# Mutations in a minibinder against a thioesterase domain-containing protein

The target is a thioesterase domain-containing protein from Pseudomonadota: MTPPEPSTAGVPEGFARHPRRSPLTEPWEPIYFKATPEAYILGLRLAQAHTNSRGLIHGGLIAALADNAMGLSCSVKGGLSGIVTINLSVDYLGSAKIGQWLVFETTFTKVGGSICFAQCFVTADGEPCARANATFKIPNKKS

The starting binder is: DDDMGGEEFADAMYGVAELTGDPDFALLVLKKALGNDDDPAVRAKIEARLRQLREMRIRRDAARQ

The two are predicted to dock like this:
């Protein structure tokens, strides 16, 4: 995985506009994605809409997008739809500021018969600012 | 969590292929999804998207010749 280069403006190579929209994340657009054999990676450039009242990245945004990145990674790995978060745990390791490129990269997935497990690192310009773990329920679709 | 039904999932994977110009990832994912869902409407949608993705791959491969 290549972090954004310092001399590159805008969106790092390999990222495209994320095709999924949701009511929760709509105010945070534009959100980008990169799909690899291992993960569905989310990216965004930190702007004012992503900040708390102190101008720092909002912890809730980190939690929401880490949840999405891990869930989508499990979904694409297993060809699964409709998975539901059972547990999400986030450790906040550092802050991020406006202008930085955030990457939500799932670093581990395990797709079982009924449950998925995932782990994610969140980086700002390549520096870790959070790590997360999640479990997801796989719905019973074979009837 | 992101509650996406099987038909919406198929549409999302097709969207990935359109945005990247690369149908191979979406083909891999939707072939797995076809094996995971017994709902006839979901299966029909996945199959339709698989056909479209195969056509996209043919066009890409022809353009590379």

Every structure here is predicted, and every outcome is computed from the modelled interface rather than measured.

Trial 1. The starting binder is our first template, the best design so far. Its G6, in helix 1, only grazes target S81. What does G6Q do? Result: The mutation is predicted to destabilize the complex greatly, and the template stays. The binder can no longer be placed reliably, so there are no new contacts to inspect. Perhaps this close approach leaves too little room for a glutamine side chain.

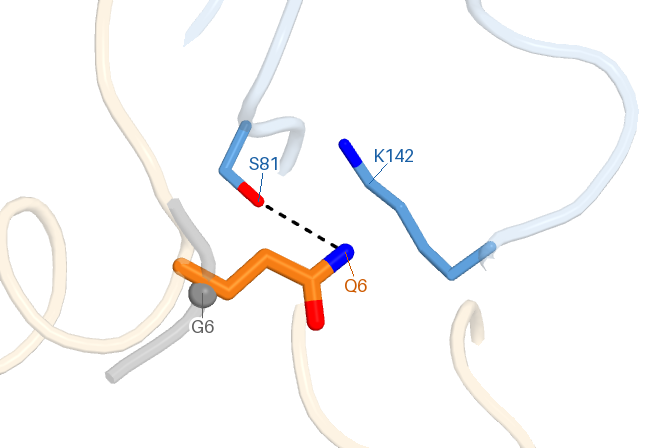
G6Q near target S81 and K142, with the old side chain gray, the new one orange and target residues blue. Here and below, any dashes link polar atoms that lie close in one sampled model; only those that persist from model to model count as bonds in the text.

Trial 2. Binder A33, in helix 2, rests against target G79, while binder loop residue D37 lies against target K141. How does A33P/D37E fare? Result: It is far inferior by the score and is dropped. No dependable bound arrangement emerges. Proline lacks the backbone NH that a helix needs and may distort helix 2, but this trial cannot separate the two mutations.

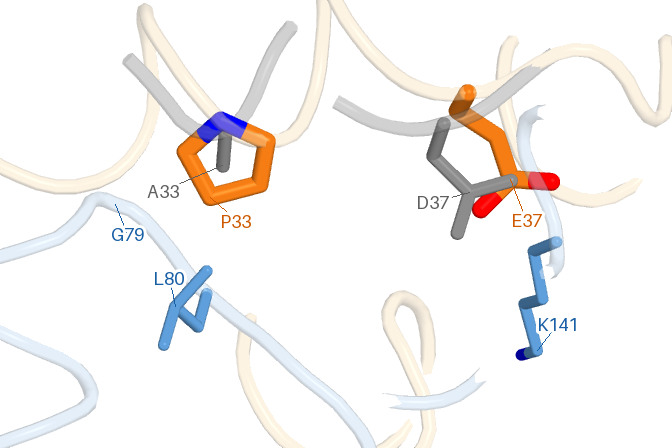
A33P/D37E with target G79, L80 and K141.

Trial 3. At the binder's N-terminus, D1 touches target V84 and T85, hydrogen-bonds to the T85 backbone, and bonds through its own backbone to target D67. What follows from D1S? Result: The predicted effect is neutral, so the template is unchanged. S1 hydrogen-bonds through its backbone to target D67 and T85, and also bonds to the backbone of target I83. This reliance on main-chain atoms may make the charge dispensable.

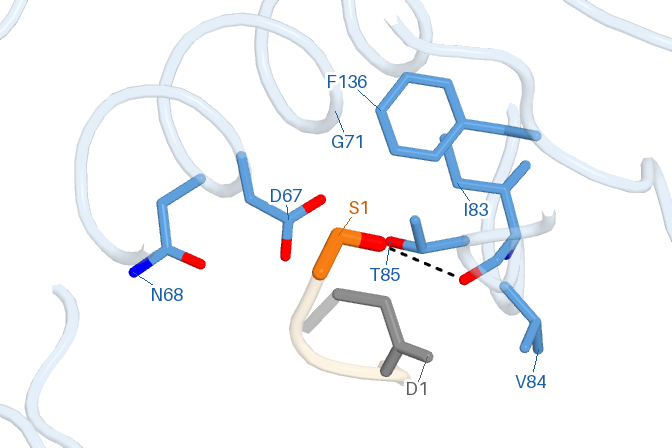
D1S among target D67, I83, V84, T85 and F136.

Trial 4. In helix 2, binder F25 sits against target A35, T36 and V76. What happens when F25L exchanges the ring for a branched chain? Result: The variant is predicted to bind more tightly and becomes the template. L25 keeps target A35 and T36 and meets P37 in place of V76. Elsewhere, binder D38 gains a hydrogen bond to the backbone of target S143, and binder M13 loses its packing with target V76. Leucine probably fits the end of this strand better.

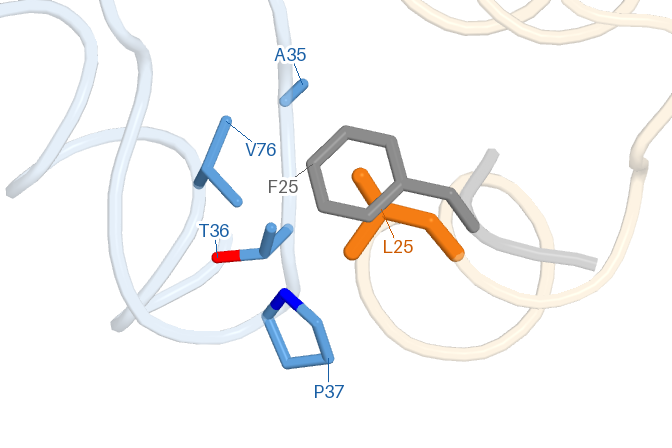
F25L beside target A35, T36, P37 and V76.

Trial 5. Binder L19, in helix 1, now contacts target P19 and F33, and binder D37 still leans on target K141. What should we expect of L19A/D37T? Result: The predicted effect is strongly positive, and both mutations enter the template. A19 retains only target F33, and binder V16 reaches target Y40. T37 hardly meets target K141, while binder G35 and D38 give up contacts with the target's K141–K142 segment. A smaller residue at 19 may let helix 1 settle more comfortably, though this pair alone cannot assign the credit.

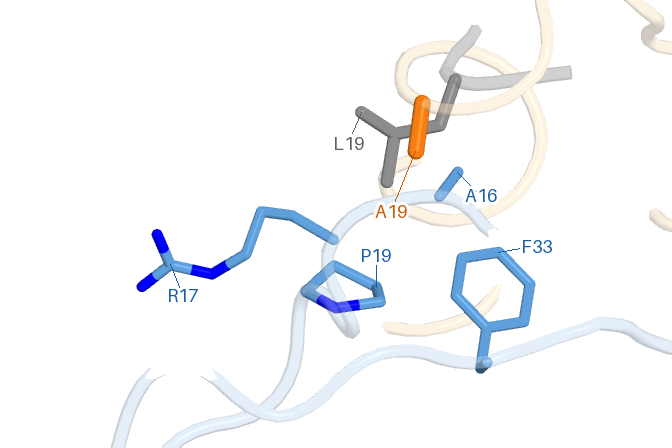
L19A with target A16, R17, P19 and F33.

Trial 6. Binder A19 lies against target F33. What if A19L restores leucine while T37 stays? Result: This is computed to be highly unfavorable, and alanine is kept. L19 touches target P19 instead of F33, and binder V16 loses target Y40. Because only position 19 changes, we can infer that alanine supplies much of the previous gain, probably because leucine's bulk hinders the seating of helix 1.

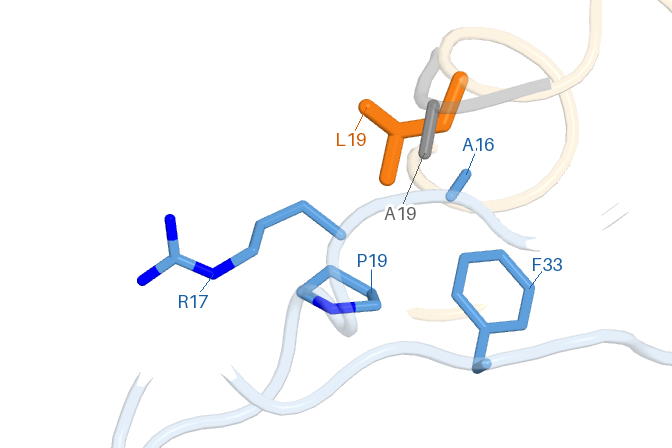
A19L with target A16, R17, P19 and F33.

Trial 7. Binder loop residue D3 brushes target R20 and G82, and binder A33 rests on target G79. Where does D3R/A33L leave us? Result: The score is about level, and neither mutation is retained. R3 packs against target V84, and L33 keeps target G79. Meanwhile binder D1 loses target V84 and its bond to the T85 backbone, so the new contact may merely replace old ones.

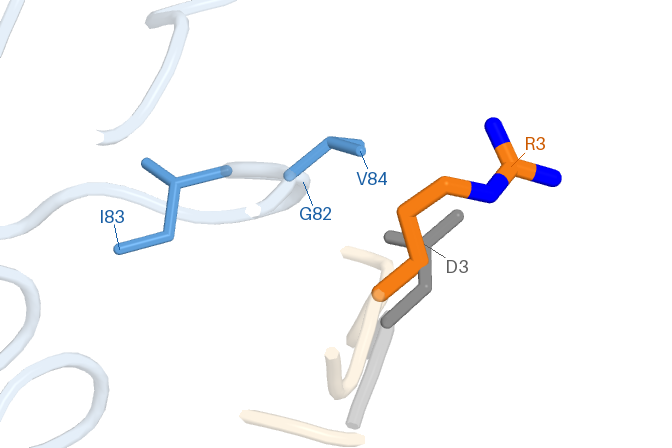
D3R near target G82, I83 and V84.

Trial 8. Binder D1 engages target D67, V84 and T85, whereas binder A12, in helix 1, scarcely reaches target P19. What comes of D1S/A12F? Result: The pair is predicted to stabilize the complex and is carried forward. F12 nestles among target H18, P19, R20, Y40 and L72, although binder V16 loses Y40. S1 makes the hydrogen bonds seen in trial 3 and touches target F136. Since D1S alone is neutral on an earlier template, the gain probably comes from the aromatic ring filling space that alanine leaves empty.

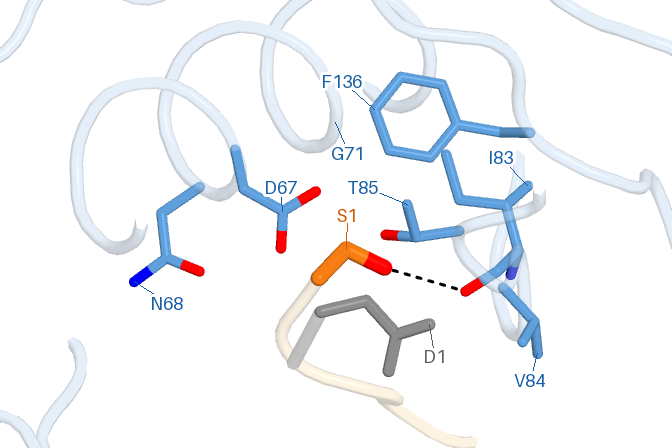
D1S with target D67, I83, T85 and F136.

Trial 9. In helix 2, binder L25 contacts target A35, T36 and P37, and binder N36 hydrogen-bonds to the backbones of target G78 and G79. How does the complex respond to L25F/N36M? Result: The variant is predicted to bind much more weakly and is set aside. Its position on the target is too uncertain to read contacts. Trial 4 already favors leucine at 25, and methionine cannot reproduce asparagine's side-chain hydrogen bonds, so both mutations may contribute.

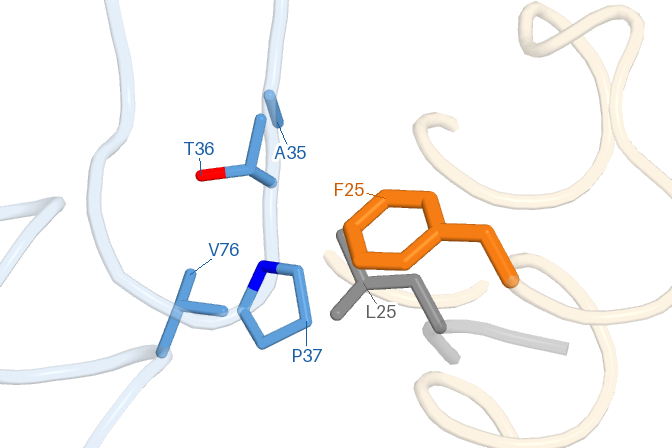
L25F beside target A35, T36, P37 and V76.

Trial 10. Binder G15, in helix 1, skims target P19, and binder A33 meets target G79. What do the amide side chains of G15Q/A33N do? Result: Predicted binding is essentially unchanged, and the template stands. Q15 packs against target P19, while N33 keeps target G79 and adds a hydrogen bond to its backbone. The cost of removing water from these polar groups may offset the added contacts.

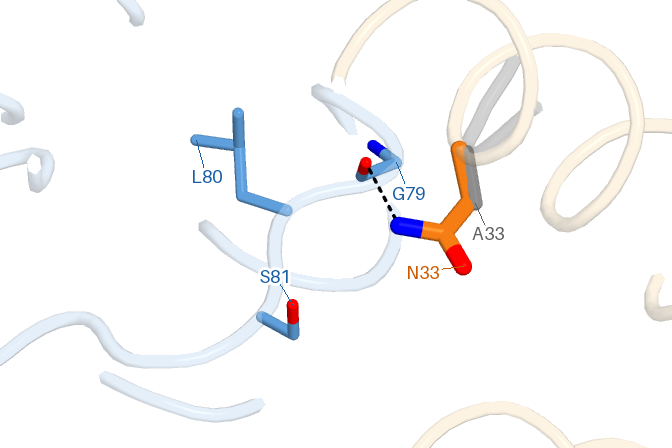
A33N next to target G79, L80 and S81.

Trial 11. In the loop after helix 2, binder D38 makes only glancing contact with target K141 and K142. What is the effect of lengthening it with D38E? Result: The mutation is computed to be neutral and is not adopted. E38 forms a main-chain hydrogen bond with the backbone of target K141, but no salt bridge appears. This end of the target may be too mobile to reward the contact.

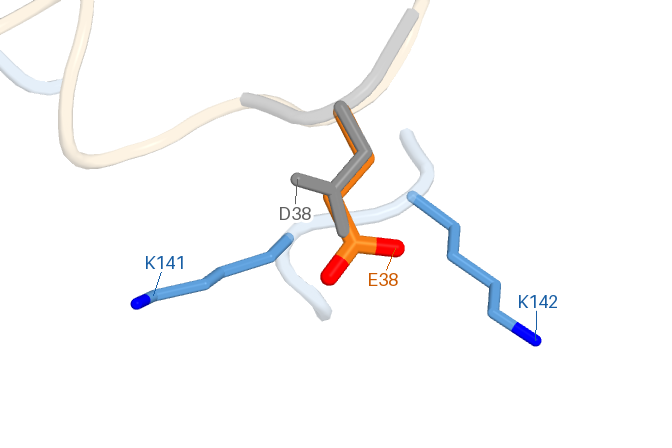
D38E near target K141 and K142.

Trial 12. Binder G5, just before helix 1, lightly touches target S81. How does G5D compare with the template? Result: The two are about equal by the score, so glycine stays. D5 remains at the fringe of target S81. Position 5 seems to have room for a side chain, but offers aspartate no useful partner.

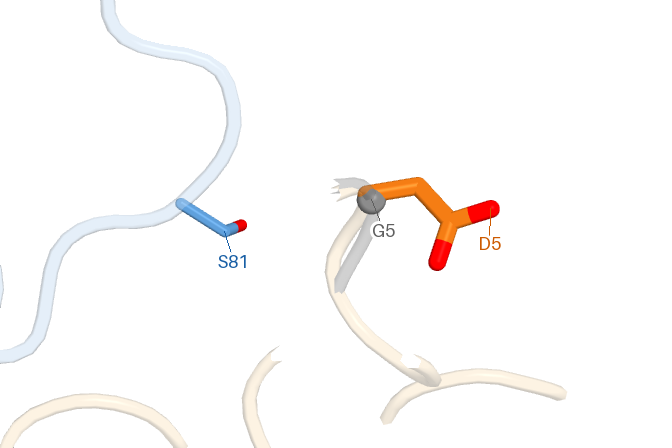
G5D beside target S81.

Trial 13. Binder G5 and G15 lie just within reach of target S81 and P19, respectively. What happens when G5D/G15E adds two negative charges? Result: The predicted effect is negligible, and the template remains. D5 again only grazes target S81, and E15 lies against target P19. As with glutamine, this added contact at position 15 is probably too peripheral to matter.

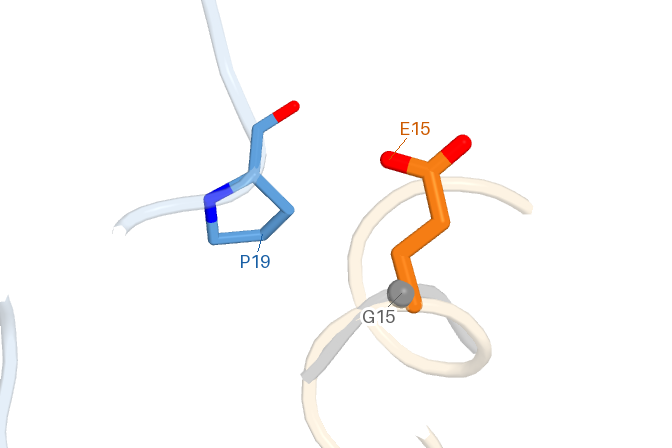
G15E beside target P19.

Trial 14. Binder F12 contacts target H18, P19, R20, Y40 and L72, and binder V29, in helix 2, sits on target V76. What does F12L/V29F bring? Result: The predicted effect is strongly negative, and the pair is discarded. L12 keeps only target P19 and R20, while F29 touches target A35 and V76. Binder T20 loses target F33, binder L25 loses target A35, and binder K32 loses its bond to target K77. New contacts from binder D3, M13 and V16 do not compensate. Leucine may underfill one site while phenylalanine crowds the other, but their shares are unknown.

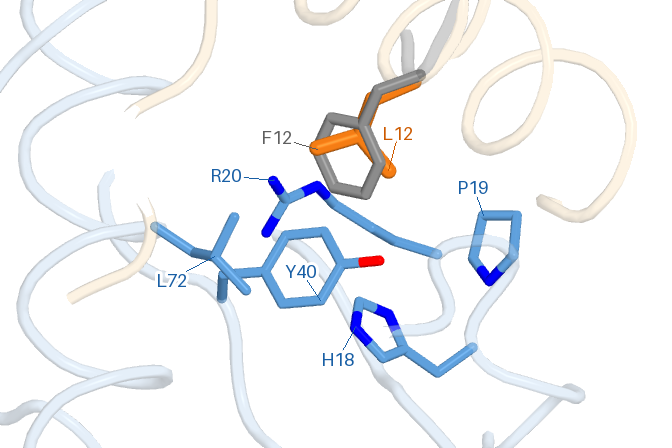
F12L among target H18, P19, R20, Y40 and L72.

Trial 15. Binder S1 bonds to target D67, I83 and T85 and touches F136, while binder M13, in helix 1, just brushes target V76. What do you expect from S1L/M13V? Result: Computed stability hardly moves, and neither mutation is kept. L1 preserves the backbone bonds to target D67 and T85 and packs against both, as well as G71, I83, V84 and F136. V13 has no consistent partner. Binder D2 and D3 gain backbone bonds to target N68 and R20, respectively, but binder E8 loses its salt bridge to R20. Gains and losses may cancel.

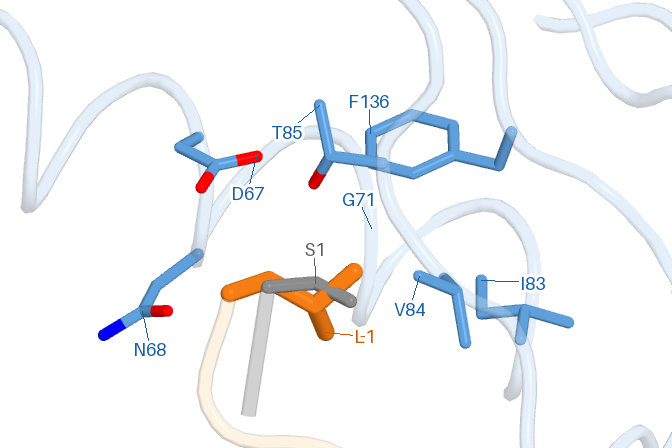
S1L among target D67, G71, I83, V84, T85 and F136.

Trial 16. Binder A33 lies against target G79. What does A33N do on its own? Result: It is neither superior nor inferior by the score, so alanine remains. N33 again touches target G79 and bonds to its backbone, while binder F9 loses contact with that glycine. Together with trials 7 and 10, this suggests that position 33 accepts leucine or asparagine without benefiting from either.

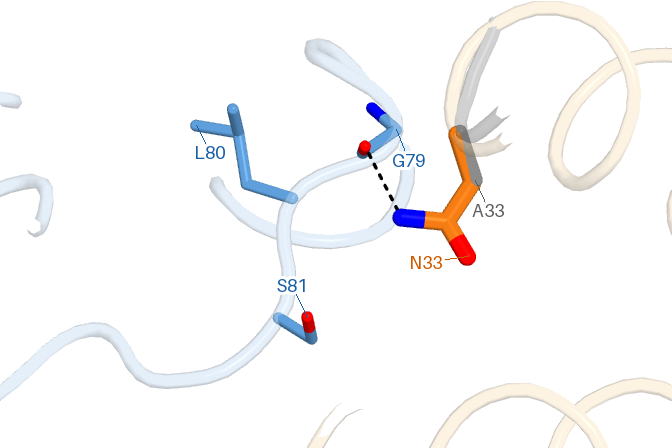
A33N with target G79, L80 and S81.

Trial 17. Binder D3 has faint contacts with target R20, G82, I83 and V84, as binder G15 does with target P19. How does D3S/G15A perform? Result: It is predicted to bind about as tightly as the template, which is retained. S3 bonds through its backbone to target R20 and also bonds to the backbone of target I83. A15 rests on target P19. These added contacts do not explain the level outcome.

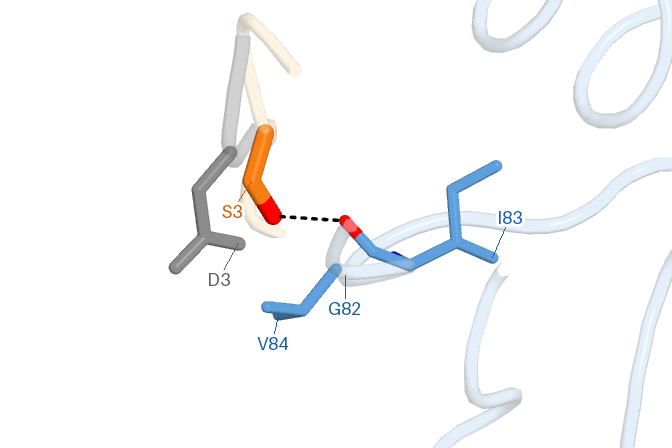
D3S near target G82, I83 and V84.

The best design overall is the template from trial 8, which carries D1S/A12F/L19A/F25L/D37T. Its interface is modelled with confidence, and it is predicted to bind far more tightly than the starting binder.

Its sequence is: SDDMGGEEFADFMYGVAEATGDPDLALLVLKKALGNTDDPAVRAKIEARLRQLREMRIRRDAARQ

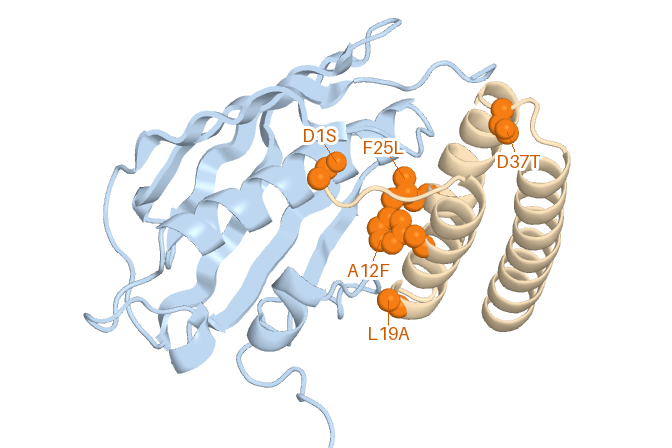
The whole final complex, with the target pale blue, the binder pale orange and side chains that differ from the start as orange spheres.

What, then, does this target want from a binder? The predictions favor hydrophobic side chains sized to their sites: phenylalanine at binder position 12 among target H18, P19, R20, Y40 and L72, a small alanine at 19 against target F33, and leucine at 25 along target A35, T36 and P37.

The favored design also holds the target's S75–G82 stretch through packing by binder F9, V29 and A33 and through hydrogen bonds from binder M4, K32 and N36 to the target backbone. Binder D2 and E8 form salt bridges with target R20. Most of these contacts are not tested individually. Binder positions 1, 3, 5, 15 and 38 tolerate the substitutions tried, and extra contacts there bring no evident predicted gain.

The predictions argue against glutamine at binder position 6, leucine at 19 and phenylalanine at 25. With less certainty, because the evidence comes from paired mutations, they also discourage proline at 33, a smaller residue at 12, an aromatic ring at 29 and loss of the amide at 36.